# A nanobody against a polyketide cyclase, residue by residue

A glutamine on a target loop sat at the heart of this site, where the nanobody's CDR3 met it with hydrogen bonds from both backbone and side chain. The target was a polyketide cyclase from Bacilli, possibly just one domain of it. All structures and outcomes here were computed, and none was checked by experiment.

Target sequence: MKFSFEVEAELTPQQIWPYYAEVNNWYKWEDDLQQISLDGQFKTGTVGKMTLAGQPPMNFTLTSVKDNEHFTDETTIPGVGTISFHHELKDLGTKTRIRHSIEFTPTDRKENVEDSRFLAGIFSDVPAAVFALIEAVR

Starting nanobody: QVQLVESGGGMVQPGGSLRLSCAASGFSLSDYDMSWVRRAPGKGPEWVSTILAYGGYIPYADSVKGRFTISRDNAKNTLYLQMNSLKPEDTALYYCAAHILLRPPKHWGQGTQVTVSS

Backbone model:
């Protein structure tokens, strides 16, 4: 199950990418971020940790990274499932299409309607985060 | 209007117990993941525990595991924190928060003071 939000902005992928790849820039577009770190460089296979206000500390893994094009970070919630956060940049010339998506895979069962409500809740702040990213890059 | 109101704080001796309540109004508590967060004097916010709207995931901070129990009563629209074996380092203002996991909290309470001293 996957939800996506996309917009076009008058920015280049190269202008946006540092706000993904340098995780200390996540404070500029992820609301209520209290702590972020990586156990290595921003590339496929690197593990990180983040803490949002009022929430448990969570490990994430960068499962796919292609500089200036996309990255995915993935978090597993014990007994619940795995959430993938996809971030895509498409160079359109004078504009870039920015697409943020979330995908949920339940542990050892088929997805159901409650999973879609859970994922829709998580997704509700994605458009605001994309607009904050654009504003931070400008 | 949407509100979260905490109660049940107070003064207690080390080793004592308190039960905090967080009453929700203006929305259904069953639609949210719920957390307890505390702020000790001179410190930043510290996450205590979370209970998901669905699923069985109920994580606790290491400092409170085995002593604190989070629970909810959806019929009463109320979140609880049972605090046992209290220590002086548990002295803090305790807040509840309604959120979706991995996203910023939508609603915060005003907090209830817990003071643990001899």
């Amino acid at each position: 199950m996957k939800f996506s939000f996309e917009v076009e902005a008058e920015l280049t992928p190269q202008q946006i990418w540092p706000y993904y790849a340098e995780v200390n820039n996540w404070y500029k577009w992820e609301d209520d971020l209290q702590q972020i770190s990586l156990d290595g460089q921003f590339k496929t296979g690197t593990v990180g940790k983040m803490t949002l206000a009022g929430q448990p500390p969570m490990n994430f893994t960068l499962t796919s990274v292609k500089d200036n094009e996309h990255f995915t970070d993935e978090t597993t919630i014990p007994g619940v499932g795995t959430i993938s956060f996809h971030h895509e940049l498409k160079d359109l010339g004078t504009k870039t299409r920015i697409r943020h998506s979330i995908e949920f895979t339940p542990t050892d069962r088929k997805e159901n309607v409650e999973d879609s409500r859970f994922l829709a809740g998580i997704f509700s702040d994605v458009p605001a985060a994309v607009f904050a990213l654009i504003e931070a890059v400008r | 209007q949407v509100q979260l109101v905490e109660s049940g704080g107070g003064m207690v001796q080390p080793g004592g117990s308190l039960r905090l309540s967080c009453a929700a109004s203006g929305f259904s508590l069953s639609d949210y993941d719920m957390s307890w967060v505390r702020r000790a004097p001179g410190k930043g916010p510290e996450w205590v525990s979370t209970i998901l709207a669905y699923g069985g995931y109920i994580p606790y901070a290491d400092s409170v595991k085995g002593r604190f129990t989070i629970s909810r009563d959806n019929a009463k629209n109320t979140l609880y924190l049972q605090m046992n074996s209290l220590k002086p380092e548990d002295t803090a203002l305790y807040y509840c928060a309604a959120h979706i996991l991995l996203r910023p909290p939508k609603h915060w309470g005003q907090g209830t003071q817990v003071t643990v001293s001899s």

Numbering is sequential along each chain, without an antibody scheme, making that glutamine target Gln55. Each design added one swap to the best design so far, which was replaced only when outranked.

## CDR2 and the middle of CDR3

P59G, in CDR2, ranked about the same as the start. Binder Pro59 had rested against target Pro56, whereas glycine found no lasting partner, and binder Leu101 also lost touch with Pro56. Those contacts appeared dispensable, but with nothing gained, proline stayed.

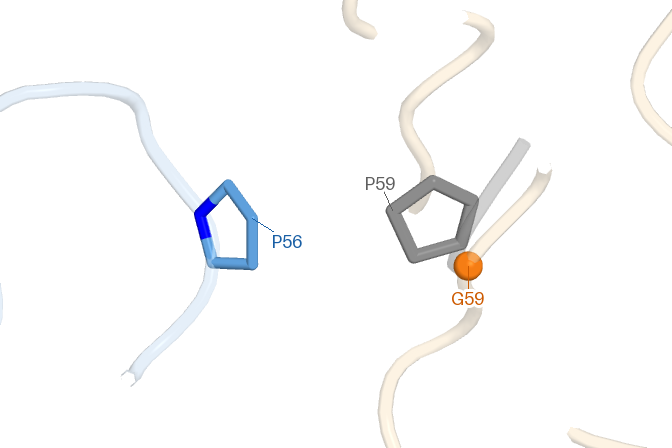
P59G beside target Pro56, with the old side chain in gray, the new one in orange and target residues in blue. Throughout, dashed lines are the polar contacts of just the one model drawn; only those that persist from model to model count as bonds in the text.

L101N, in CDR3, ranked worse. Binder Leu101 had lain against target Pro56 and Ile77, and with asparagine the nanobody could not be placed reliably. A polar amide was probably a poor match for that nonpolar surface.

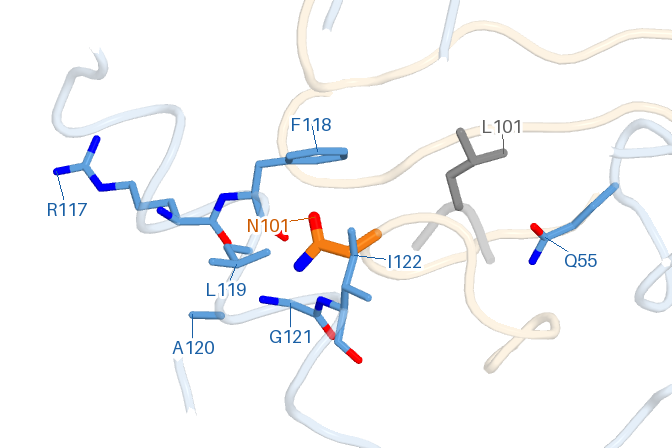
L101N overlaid on the earlier design's pose, near target Gln55, Phe118, Gly121 and Ile122.

Back in CDR2, Y54D left the ranking essentially unchanged. The ring of binder Tyr54 had leaned on target Phe118, while aspartate made no consistent contact. That aromatic pairing seemed to contribute little in the starting design, and tyrosine remained by default.

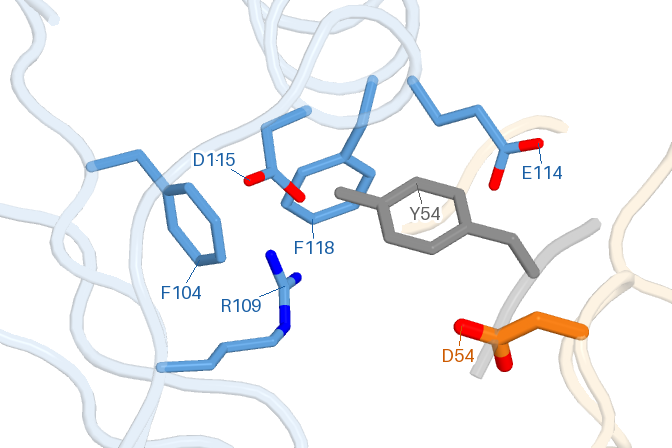
Y54D with target Arg109, Glu114, Asp115 and Phe118.

The CDR3 swap L102F was predicted to stabilize the complex. Binder Leu102 had touched target Met58 and Phe85 while its backbone hydrogen-bonded to target Gln55. Phenylalanine kept all of this and also reached target Thr75, Ile83 and Ile122, although binder Leu101 slipped off target Pro56. The larger ring probably filled a hydrophobic pocket that leucine had left partly empty. This became the best design so far.

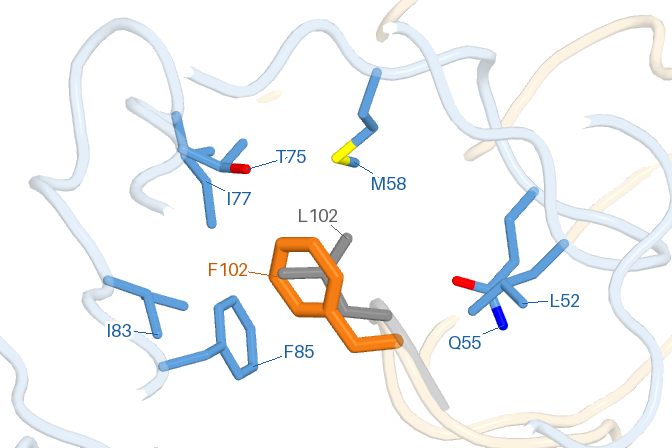
L102F among target Gln55, Met58, Thr75, Ile83 and Phe85.

At the same position, F102I ranked far worse. Where binder Phe102 had spanned the pocket, isoleucine gave no trustworthy binding geometry from which to read contacts. A smaller side chain that branches next to the backbone plausibly lacked both the reach and the shape for this cavity.

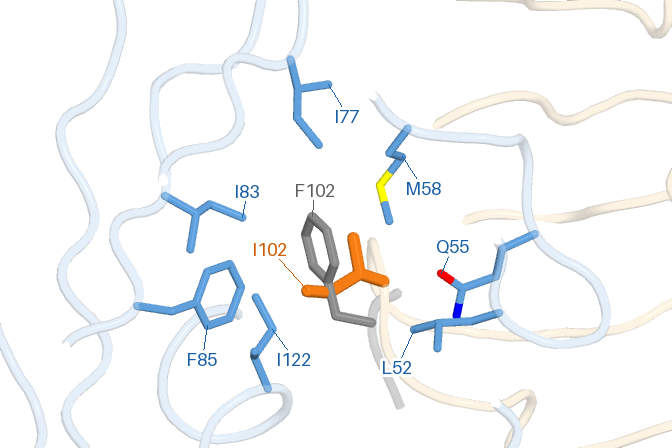
F102I with target Leu52, Met58, Ile83, Phe85 and Ile122.

## Around the glutamine loop and the acidic patch

With S35H, in CDR1, the nanobody was expected to be a weaker binder. The hydroxyl of binder Ser35 had hydrogen-bonded to the backbone of target Gly54, and histidine traded that bond for contact with target Gln55. Elsewhere, binder His99 gained a hydrogen bond to target Gln55 and binder Phe102 reached target Met50, but binder Leu101 lost target Ile77. The ring may have been too bulky for such a close approach to the loop.

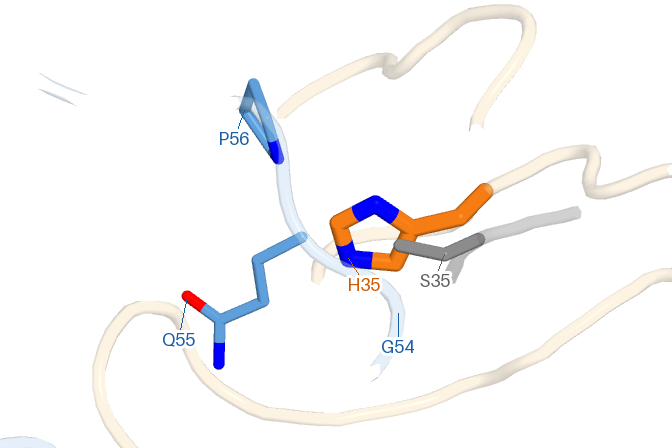
S35H next to target Gly54, Gln55 and Pro56.

R103L, in CDR3, was predicted to destabilize the complex severely. Binder Arg103 had lain along target Ile122 and Asp125, with its backbone bonded to target Gln55. The leucine design had no dependable placement. A likely reason was that a purely nonpolar side chain offered nothing to the nearby carboxylate and backbone groups.

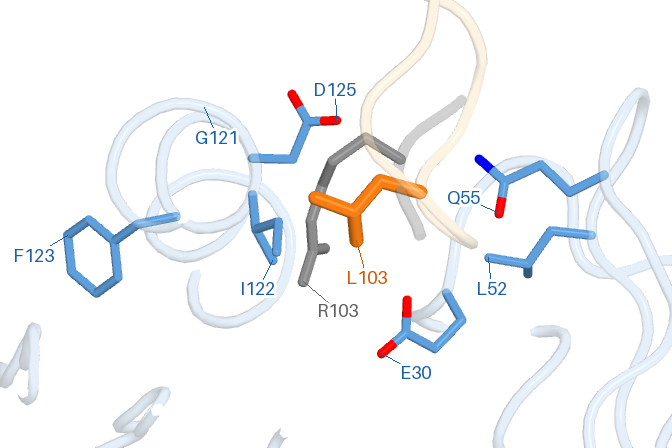
R103L near target Glu30, Gln55, Ile122 and Asp125.

Next door, P104R made no real difference to the ranking. Binder Pro104 had sat against target Asp31 and Asp32, and arginine formed a salt bridge with the first while still touching the second. Exposed salt bridges often yield little because water competes for both charges, which may have applied here. Proline was kept.

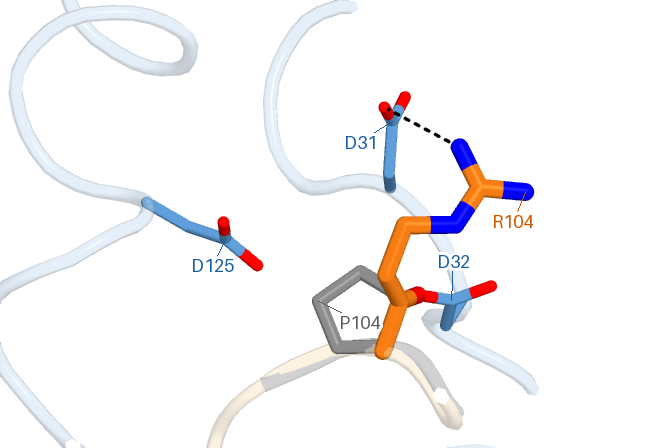
P104R facing target Asp31, Asp32 and Asp125.

## The CDR2 flank and the ends of CDR3

Y57R, in CDR2, ranked worse. Binder Tyr57 had covered target Ile77 and Pro78, whereas arginine only grazed target Pro78 and Val80. Binder Ser35 lost its bond to target Gly54, and binder Tyr54 lost the bonds it had by then formed with target Arg109 and Asp115. New contacts, from binder Leu52 to target Phe118 and binder Trp108 to target Gly54, did not compensate. A flat ring apparently suited this nonpolar patch better than a flexible, charged chain.

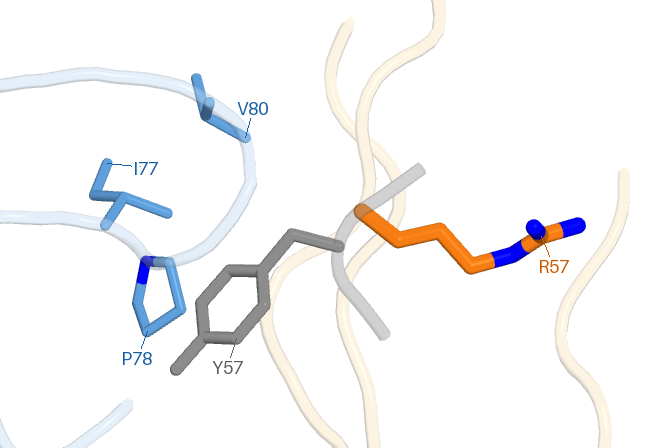
Y57R beside target Ile77, Pro78 and Val80.

H99F, near the start of CDR3, ranked far better. Binder His99 had rested on target Gln55 in the best design so far, and phenylalanine did likewise. The only added contact was a hydrogen bond from binder Tyr54 to the backbone of target Asp115, so the contacts did not explain the size of the gain. Possibly a nonpolar ring was easier to bury there. Phe99 was carried forward alongside Phe102 in the binder.

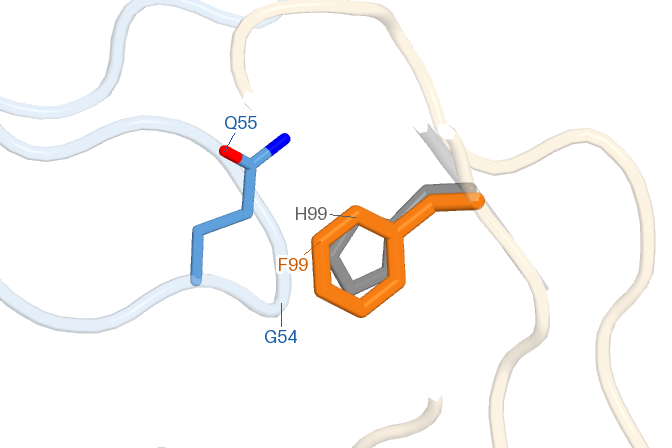
H99F with target Gly54 and Gln55.

P104K ranked level with this new best design so far. Lysine, like arginine, turned binder Pro104's contact with target Asp31 into a salt bridge and stayed against target Asp32. Pairing charges again brought no predicted benefit, so the swap was dropped.

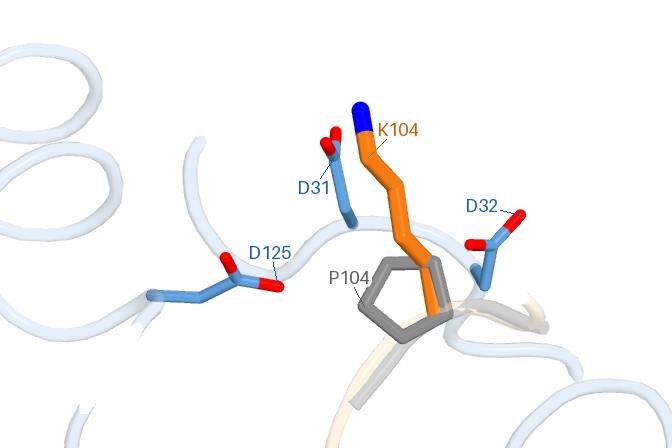
P104K near target Asp31, Asp32 and Asp125.

Toward the far end of CDR3, K106R was also neutral in the ranking. Binder Lys106 had no persistent partner on the target, and arginine merely brushed target Ser124. The position seemed peripheral, and lysine stayed.

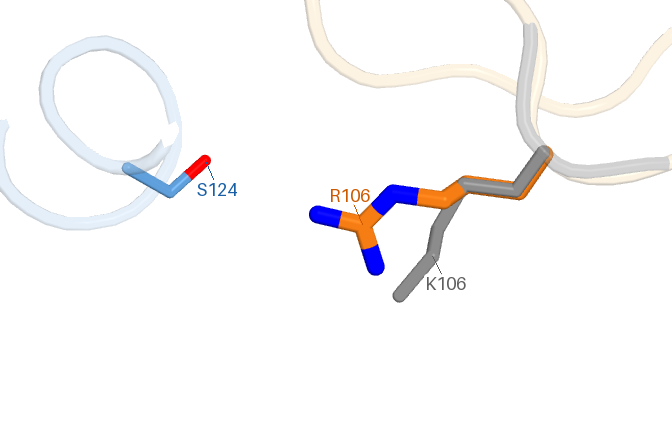
K106R beside target Ser124.

## The hydrophobic pocket and its rim

L101F was expected to give a weaker binder. Binder Leu101 had touched target Ile77, and phenylalanine extended that to target Pro56 and Met58. However, binder Phe102 lost its own contact with Met58, suggesting that the neighboring rings competed for space. Together with L101N, this pointed to a nonpolar side chain of moderate size at the rim.

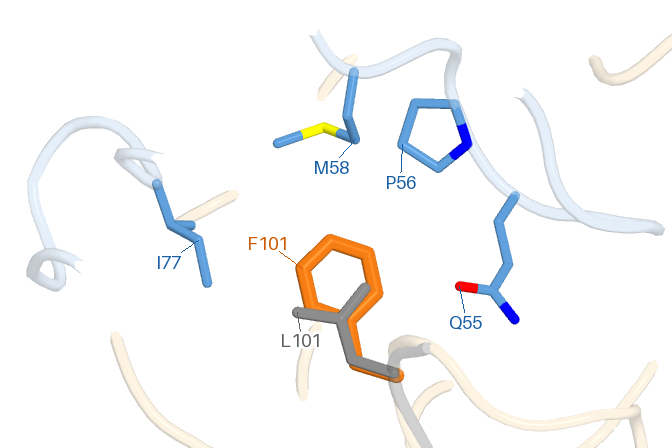
L101F among target Gln55, Pro56, Met58 and Ile77.

F102V ranked far worse. Valine preserved the backbone bond to target Gln55 and the contacts with target Leu52 and Ile122. It fell short of target Met58, Thr75, Ile83 and Phe85, all of which binder Phe102 had reached. As with leucine and isoleucine, the simplest reading was an underfilled pocket.

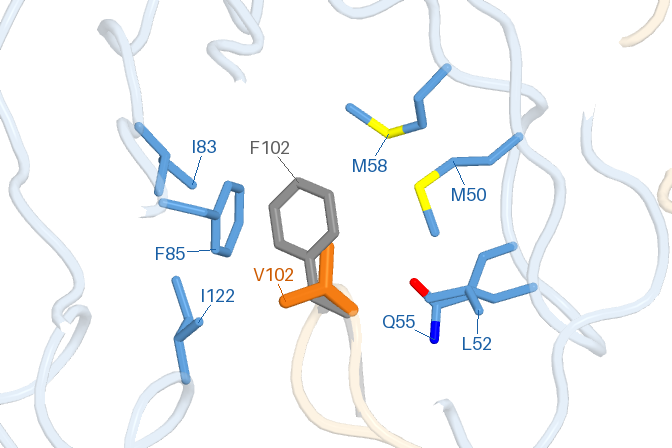
F102V with target Leu52, Met58, Ile83, Phe85 and Ile122.

## The polar borders of the site

S35N was predicted to destabilize the complex greatly. Asparagine hydrogen-bonded to the backbone of target Gly54 just as binder Ser35 had. Binder Val37 gained contact with that glycine, while binder Tyr54 lost its bond to the backbone of target Asp115. These modest shifts did not account for so large a drop, although both replacements tried here were bigger than serine, hinting at limited room.

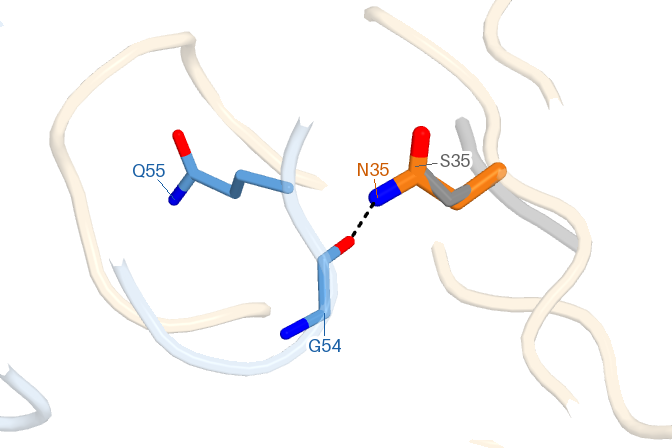
S35N next to target Gly54 and Gln55.

With P104H, the ranking hardly moved. Histidine kept binder Pro104's contact with target Asp32 and gave up the one with target Asp31. The position appeared tolerant, and proline was again retained.

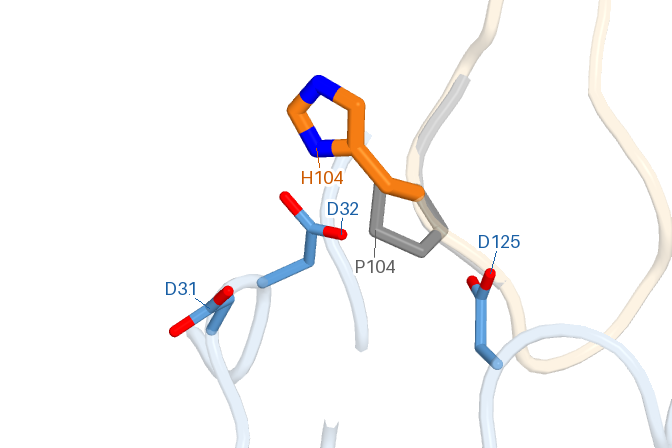
P104H facing target Asp31, Asp32 and Asp125.

R103N was expected to make the nanobody a stronger binder. Binder Arg103 had hydrogen-bonded to the backbone of target Ile122, touched target Asp125 and held target Gln55 through its own backbone. Asparagine preserved these and added hydrogen bonds to target Ser124 and the backbones of target Gly121 and Asp125. Binder Pro104 also came against Asp125. The short amide seemed well suited to the polar groups at this helix end, and the contrast with R103L suggested that hydrogen bonding mattered more than positive charge. The swap was kept.

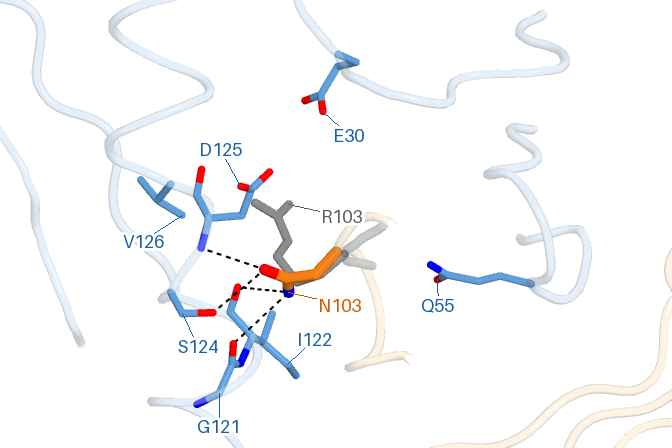
R103N with target Gln55, Gly121, Ile122, Ser124 and Asp125.

## The whole interface

The best design overall combined H99F, L102F and R103N. It ranked far better than the start, and its interface was predicted with confidence.

Final nanobody: QVQLVESGGGMVQPGGSLRLSCAASGFSLSDYDMSWVRRAPGKGPEWVSTILAYGGYIPYADSVKGRFTISRDNAKNTLYLQMNSLKPEDTALYYCAAFILFNPPKHWGQGTQVTVSS

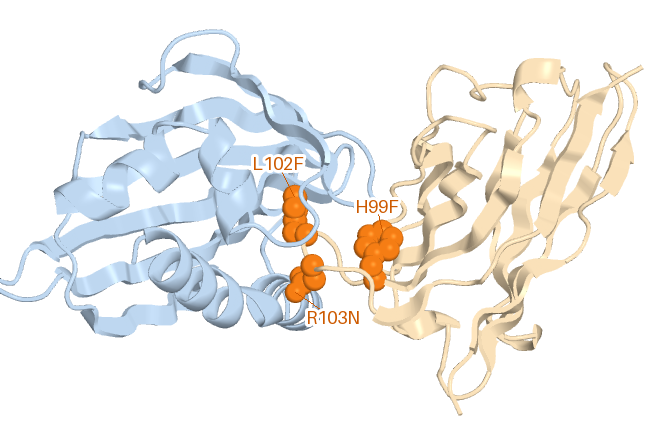
The whole final complex, with the target in pale blue, the binder in pale orange and side chains that differ from the start as orange spheres.

The predictions favored an interface carried by CDR3. That meant binder Phe99 against target Gln55, binder Phe102 in the pocket lined by target Leu52, Met58, Thr75, Ile83, Phe85 and Ile122, and a compact polar residue, binder Asn103, at the helix end. The backbone at binder positions 102 and 103 held target Gln55. In support, the predictions preferred a small serine at binder position 35, an aromatic tyrosine at 57 and a medium-sized leucine at 101.

On the binder, they argued against smaller aliphatic residues at 102, especially isoleucine and valine, and against leucine at 103, extra bulk at 35, arginine at 57, and an amide or a large ring at 101. Binder positions 54, 59, 104 and 106 tolerated the swaps tried, and a salt bridge to target Asp31 offered no predicted advantage.